Nanobody design against a HEPN domain-containing protein from Candidatus Brocadiales

Target sequence: MIGKDFLTFAKTICRNDDEAARRTAVSRSYYALFHEVRSIVISAGIRIEKDASAHMKLVRYLKETGKGGIDDAKLVGKKLEDLREIRNAADYDLDDTAFNSKNTCALQYALAESSRNKLLSINNADLKRGLVAYARSVREY

Starting nanobody, numbered sequentially rather than by an antibody scheme: QVQLVESGGGLVQAGGSLRLSCAASGFSIKDDIMYWYRQAPGKEREWVAAINHDGSITEYADSVKGRFTISRDNAKNTVYLQMNSLKPEDTAVYYCYVMDGGKYWGQGTQVTVSA

Co-folded model of the target and the binder:
Amino acid sequence: MIGKDFLTFAKTICRNDDEAARRTAVSRSYYALFHEVRSIVISAGIRIEKDASAHMKLVRYLKETGKGGIDDAKLVGKKLEDLREIRNAADYDLDDTAFNSKNTCALQYALAESSRNKLLSINNADLKRGLVAYARSVREY
Amino acid sequence: QVQLVESGGGLVQAGGSLRLSCAASGFSIKDDIMYWYRQAPGKEREWVAAINHDGSITEYADSVKGRFTISRDNAKNTVYLQMNSLKPEDTAVYYCYVMDGGKYWGQGTQVTVSA
């Protein structure tokens, strides 16, 4: 199973009549991008913990690699962070009326899809080199 | 710094129209979902409309669907809300909102619809 599989599932339920299903689509859309980023970072030889710290570590790595000259990595890092925030709202803010709309939840799916496409458009060798350079600069390589 | 500034609010009679603008600075909106929210006196802030990065997807709260139109001009870094067939129930402060590596709200613009 890969991160794309979460995105495929989120697409099927992001306009569901059931609000709980729509909120689930928002969460799966975040985790689709999260796992795609995590796979790339791990494949570069960077350790990612199997706990809650992983979320902010991946965001930090993308943002800092982007500041180092790969602007699209910074963009993806910002979108990963934004998707995490809306996932937190979907999971914890049960009174947030934004989730009453099928199409508002579908917008979060679309953001995750476009962000994944942006991630995959980055030259893989350049991205991994930038990730490793940042990891070394903070003594995490 | 990221800043959102709304304008175009005012007093209008029921059945009238207004066009709100939200000018963004300190970042480009071209990659963001943009939102309108509103808050009536004594009520919680509620979502009104959203538009994806290129305008291909627009969404509306049921209470405004068919009357309001969200649009964007990425070259001007601006989002719009065209409000038609206004009702007294539309009276509120209208806020522009974006997530761009953080949560950013405009200061709001007052819309008042008289009977």
């Amino acid at each position: 199973m890969i991160g794309k599989d979460f995105l495929t599932f989120a697409k099927t339920i992001c306009r569901n009549d059931d609000e709980a299903a729509r909120r689930t689509a928002v969460s799966r859309s975040y985790y689709a991008l999260f796992h795609e980023v995590r796979s790339i970072v791990i494949s570069a030889g960077i350790r990612i913990e199997k706990d809650a710290s992983a979320h902010m570590k991946l965001v930090r790595y993308l943002k800092e690699t982007g500041k180092g000259g790969i602007d699209d990595a910074k963009l993806v890092g910002k979108k990963l962070e934004d998707l995490r925030e809306i996932r937190n709202a979907a999971d914890y803010d049960l009174d947030d009326t934004a989730f009453n709309s099928k199409n508002t939840c579908a917008l979060q799916y679309a953001l995750a899809e476009s962000s994944r496409n942006k991630l995959l458009s980055i030259n893989n060798a350049d991205l991994k080199r930038g990730l490793v350079a940042y990891a070394r600069s903070v003594r995490e390589y | 710094q990221v800043q959102l500034v709304e304008s175009g609010g005012g007093l209008v009679q029921a059945g009238g129209s207004l066009r709100l603008s939200c000018a963004a600075s300190g970042f480009s909106i071209k990659d963001d979902i943009m939102y309108w929210y509103r808050q009536a006196p004594g009520k919680e802030r509620e979502w009104v409309a959203a538009i994806n990065h290129d305008g291909s997807i627009t969404e509306y709260a049921d209470s405004v669907k068919g009357r309001f139109t969200i649009s964007r001009d990425n070259a001007k870094n601006t989002v719009y809300l065209q409000m038609n067939s206004l009702k007294p129930e539309d009276t509120a402060v209208y806020y522009c909102y974006v997530m761009d590596g953080g949560k950013y709200w405009g200061q709001g613009t007052q819309v008042t619809v008289s009977a």

All structures and binding outcomes here are computational predictions, and none has been measured.

1. For the G101A design, predicted binding weakens sharply against the reference, meaning the best design so far, here the starting nanobody. In CDR3, the backbone of G101 hydrogen-bonds to target D82, whereas the alanine design has no reliable pose. Glycine may allow a backbone shape or close approach that even a methyl group disturbs.

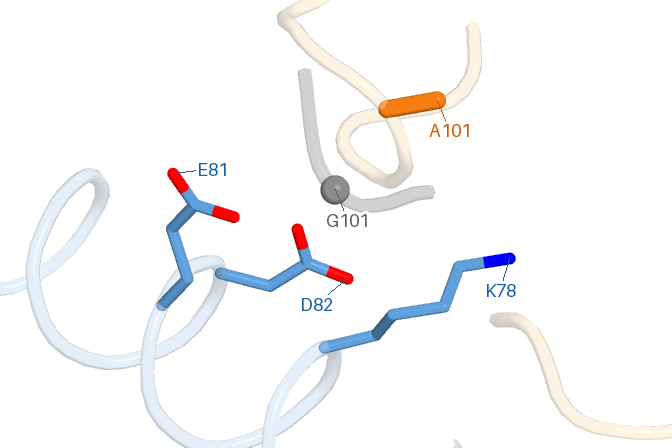
G101A overlaid on the reference pose near K78, E81 and D82, with the old residue gray, the new one orange and target residues blue. Dashes in these pictures mark polar contacts in a single prediction; the description keeps to bonds found in a majority of the models.

2. Modeled next is I57F with G101Y, a pair that appears to impair binding severely. I57, in CDR2, rests against target L107, and G101 bonds to target D82. The aromatic replacements cannot be placed with confidence. Either could be responsible, although the first design makes the loss of glycine a suspect.

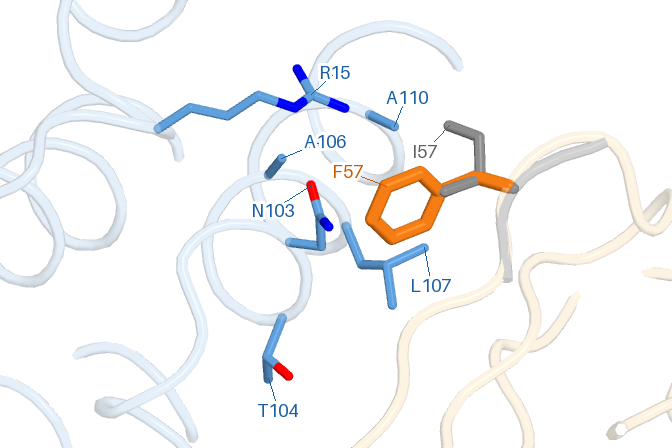
I57F overlaid on the reference pose near target N103, A106, L107 and A110.

3. Judged against the reference, I33F confers greatly diminished predicted binding. I33, in CDR1, makes hydrophobic contact with target L107 and L111. Phenylalanine is also hydrophobic, yet no dependable pose emerges, suggesting that its broad, rigid ring fits poorly against these leucines.

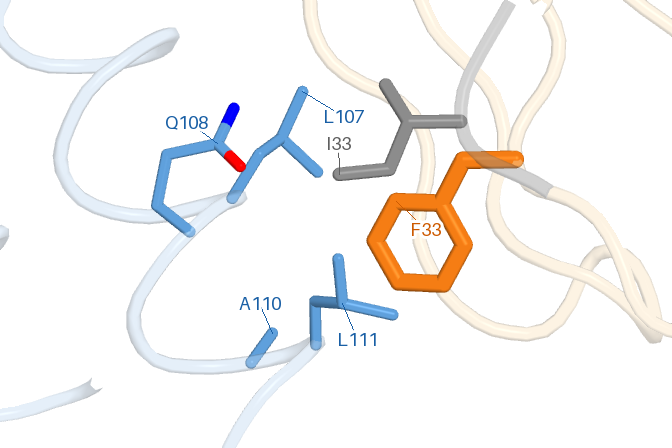
I33F beside target L107, Q108, A110 and L111.

4. With G102L, the computed strength of binding drops steeply. G102, in CDR3, only grazes target D82, and the leucine design's position is uncertain. So slight a contact does not explain the loss; the loop may need glycine's flexibility.

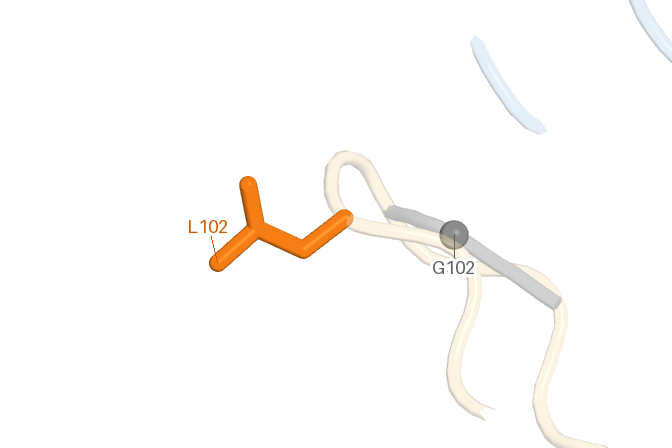
G102L, with no target residue close enough to be drawn.

5. The modeled swap D31K appears to damage binding heavily. D31, in CDR1, lies against target L75 and forms a backbone hydrogen bond to target K79. The lysine design has no trustworthy pose, plausibly because it brings positive charge to a helix already rich in lysines.

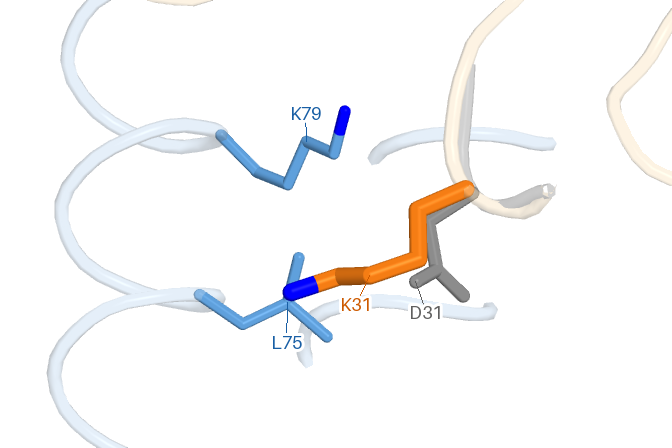
D31K overlaid on the reference pose beside target L75 and K79.

6. Relative to the reference, D32Y with K103L gives much poorer predicted binding. In CDR1, D32 forms a salt bridge with target K79, though it also sits near the like-charged target D82. In CDR3, K103 lies along target E85 and pairs with its charge. Neither replacement can form a salt bridge, and the pose becomes uncertain, but their separate effects are unknown.

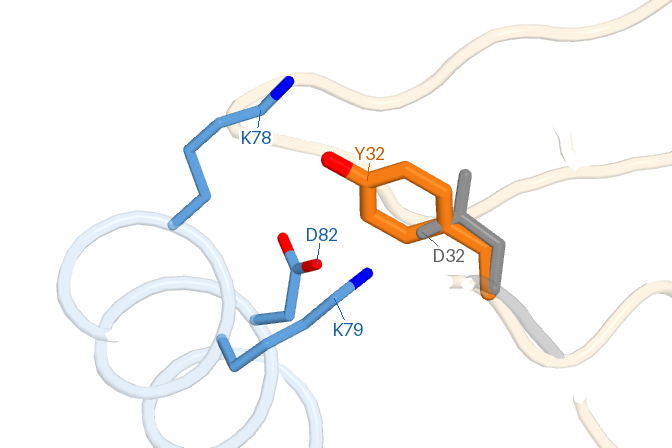
D32Y overlaid on the reference pose near target K78, K79 and D82.

7. For K103Y alone, the expected strength of binding falls. Tyrosine cannot reproduce the lysine's salt bridge with target E85, and the design is not confidently placed. Charge pairing probably helps in this pose, although the loss is milder than in the preceding designs.

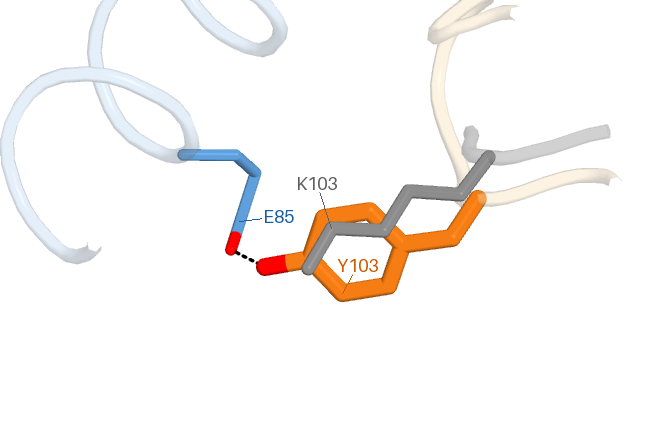
K103Y beside target E85.

8. Modeling Y35H together with G101Y points to badly impaired binding. Y35, in CDR1, hydrogen-bonds to target Q108, which the shorter histidine might not reach, while G101 supplies the backbone bond to target D82. With no credible pose and the glycine again replaced, the cost of Y35H itself remains open.

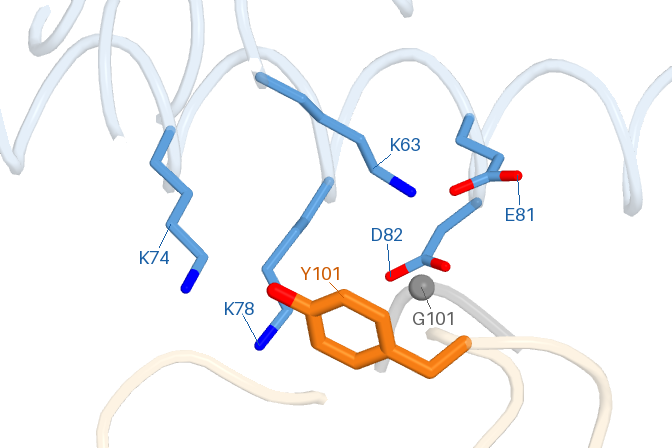
G101Y overlaid on the reference pose near target K74, K78, E81 and D82.

9. Compared with the reference, D100Y with K103R confers far weaker predicted binding. These CDR3 positions form salt bridges, D100 with target K78 and K103 with target E85, and the new design has no settled pose. Arginine keeps its charge while tyrosine does not, making D100Y the likelier cause, though neither swap is tested alone.

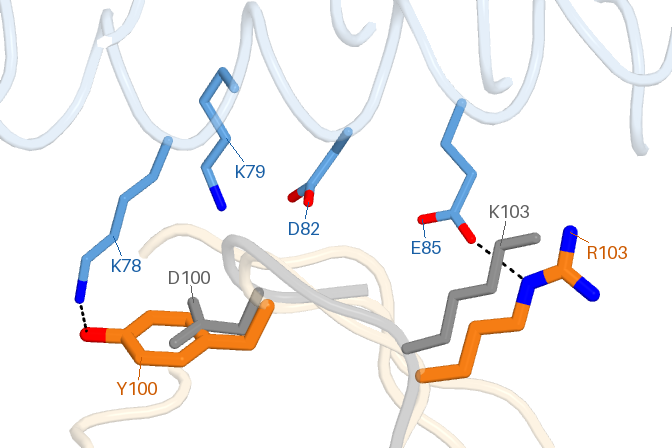
D100Y and K103R near target K78, K79, D82 and E85.

10. For the D32N design, the predicted strength of binding grows. The salt bridge to target K79 becomes a hydrogen bond, and the clash of like charges with target D82 disappears. In this pose, a neutral amide seems to keep a useful polar contact while avoiding repulsion. This design becomes the reference.

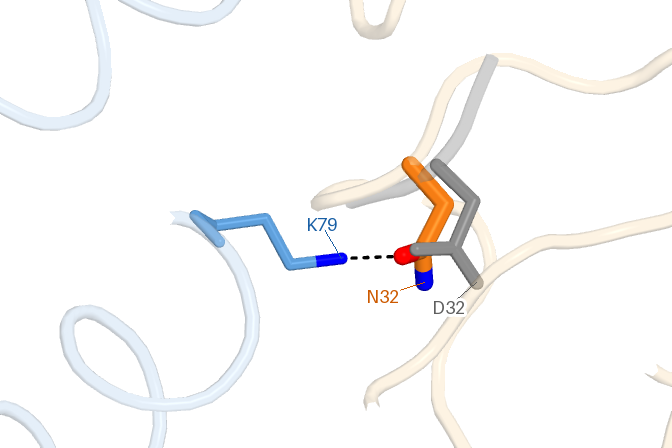
D32N beside target K79.

11. Modeled on the new reference, D100G with G102K appears to weaken binding drastically. D100 now forms salt bridges with both target K78 and K79, while G102 only brushes target D82. No reliable pose survives. Removing an acid and adding a base near those lysines could each contribute.

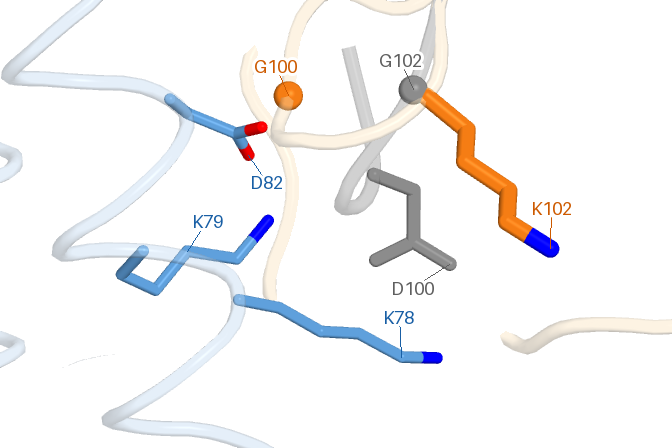
D100G and G102K overlaid on the reference pose near target K78, K79 and D82.

12. Against the reference, N32W with G101Q yields greatly reduced predicted binding. N32 hydrogen-bonds to target K79, and the G101 backbone to target D82; their larger replacements leave the pose unresolved. Tryptophan may crowd its site, but every design that replaces G101 has fared badly, so blame cannot be assigned.

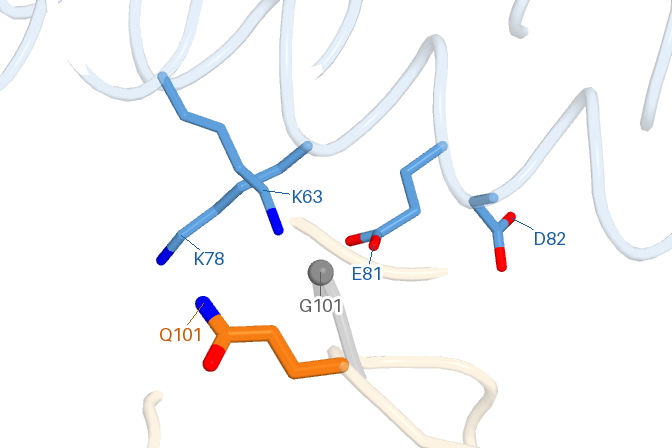
G101Q near target K78, E81 and D82.

13. With D31Q, computed binding strength declines. Glutamine touches target L75 just as aspartate does, so the contacts do not explain the difference. As with D31K, losing negative charge near the target's lysines may be the cost.

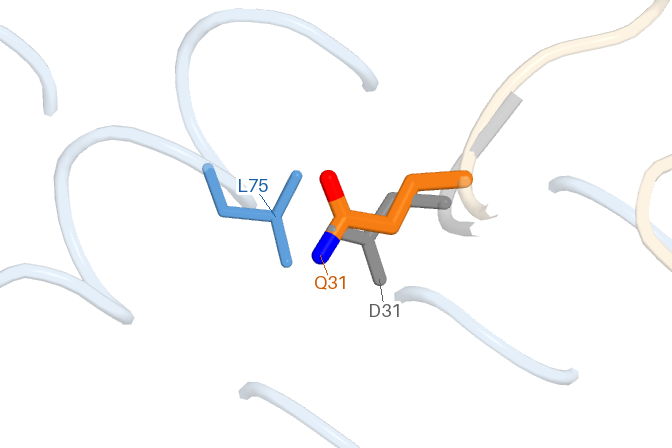
D31Q beside target L75.

14. The swap modeled here is I33V, and it appears to impair binding. Isoleucine reaches both target L107 and L111, whereas valine, one carbon smaller, reaches only L107. In this pose, with N32 alongside, the smaller hydrophobic contact probably accounts for the loss.

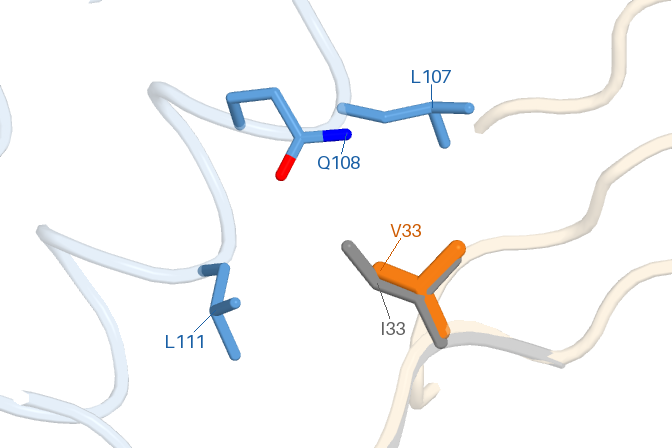
I33V beside target L107, Q108 and L111.

15. Judged against the reference, N32D with I33V confers greatly improved predicted binding. The nanobody shifts on the target. Position 32 trades its hydrogen bond to target K79 for a salt bridge with target K78, and position 33 moves from target L107 and L111 to K79 and L111. New contacts join binder D31 to target K78, framework W47 to target N103, and CDR2 residue H53 to target L75. Binder Y35 loses its bond to target Q108, and I57 leaves target A106 and L107.

The two positions evidently depend on each other, since valine scores a predicted loss beside N32 and a gain beside D32. The smaller side chain may permit a pose in which the aspartate pairs with a lysine while avoiding target D82. Both swaps are carried into the new reference.

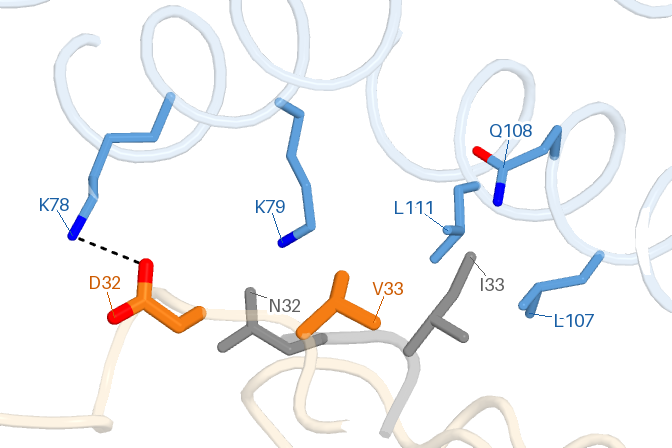
N32D and I33V near target K78, K79, L107, Q108 and L111.

16. For D31Q on this reference, the predicted strength of binding shrinks sharply. D31 now nestles against target K78 as well as L75, and the glutamine design cannot be placed reliably. The penalty is larger than before, perhaps because a short acidic side chain matters more when it touches a lysine.

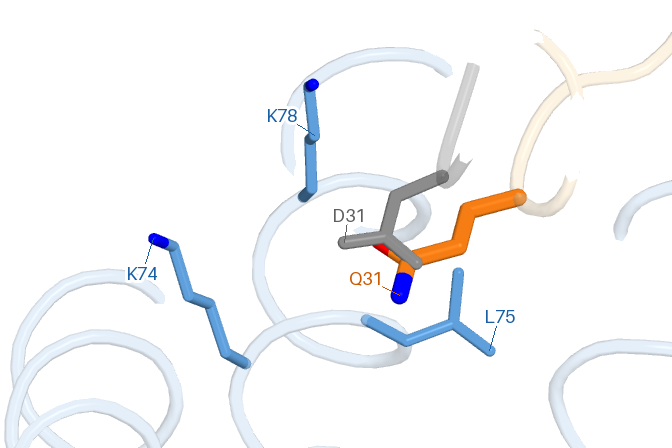
D31Q near target K74, L75 and K78.

17. Modeled together, D31N and H53Y appear to impair binding strongly. Position 31 keeps target L75 but loses K78. H53 lies against target L75 and hydrogen-bonds to K79, whereas tyrosine merely skims target S114. Binder D32 again approaches the like-charged target D82, and I57 loses target A110. The shifted arrangement seems to be disturbed, though neither swap can be singled out.

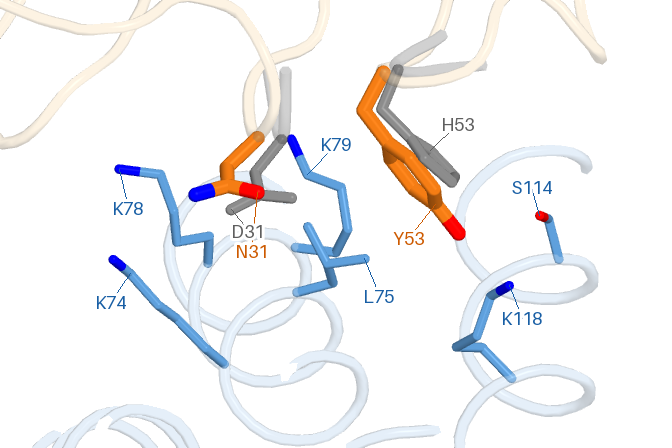
D31N and H53Y near target L75, K78, K79 and S114.

The best design overall is design 15. Because N32D restores the original aspartate, it differs from the start only by I33V, yet it has a confidently modeled interface and far better predicted binding.

Final sequence: QVQLVESGGGLVQAGGSLRLSCAASGFSIKDDVMYWYRQAPGKEREWVAAINHDGSITEYADSVKGRFTISRDNAKNTVYLQMNSLKPEDTAVYYCYVMDGGKYWGQGTQVTVSA

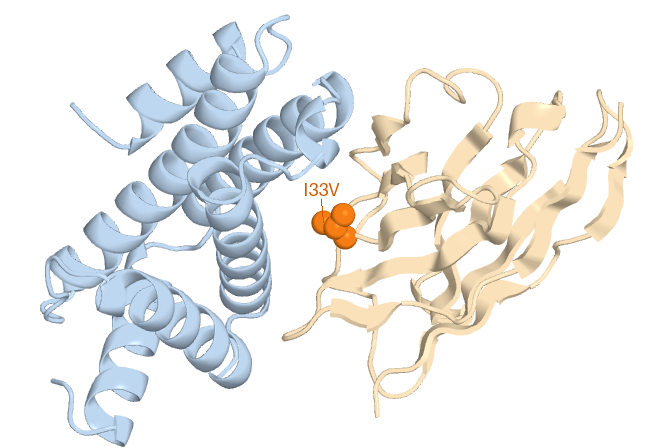
The final complex, with the target pale blue, the binder pale orange and the changed side chain, V33, as orange spheres.

The predictions favor a binder that meets the target's K78 and K79 with short acidic side chains. Binder D32 and D100 form salt bridges with K78, and D31 lies against K78 and L75. Histidine at binder position 53 adds contact with L75 and a hydrogen bond to K79. On the neighboring helix, the favored pose sets compact hydrophobic residues, V33 and I57, against target L111, with valine preferred only alongside D32.

Other contacts are present but untested in this pose. Binder E59 pairs with target R15 and touches N103 and L107, framework residues W47, Y60 and D62 gather around target N103, and binder M99 and K103 cover target D82, I86 and E85.

The predictions favor keeping glycine at binder positions 101 and 102 and lysine at 103, although this evidence comes from before the shift. They disfavor removing or reversing the charge at position 31, placing a bulky ring at 33, and holding the acid at 32 close to target D82.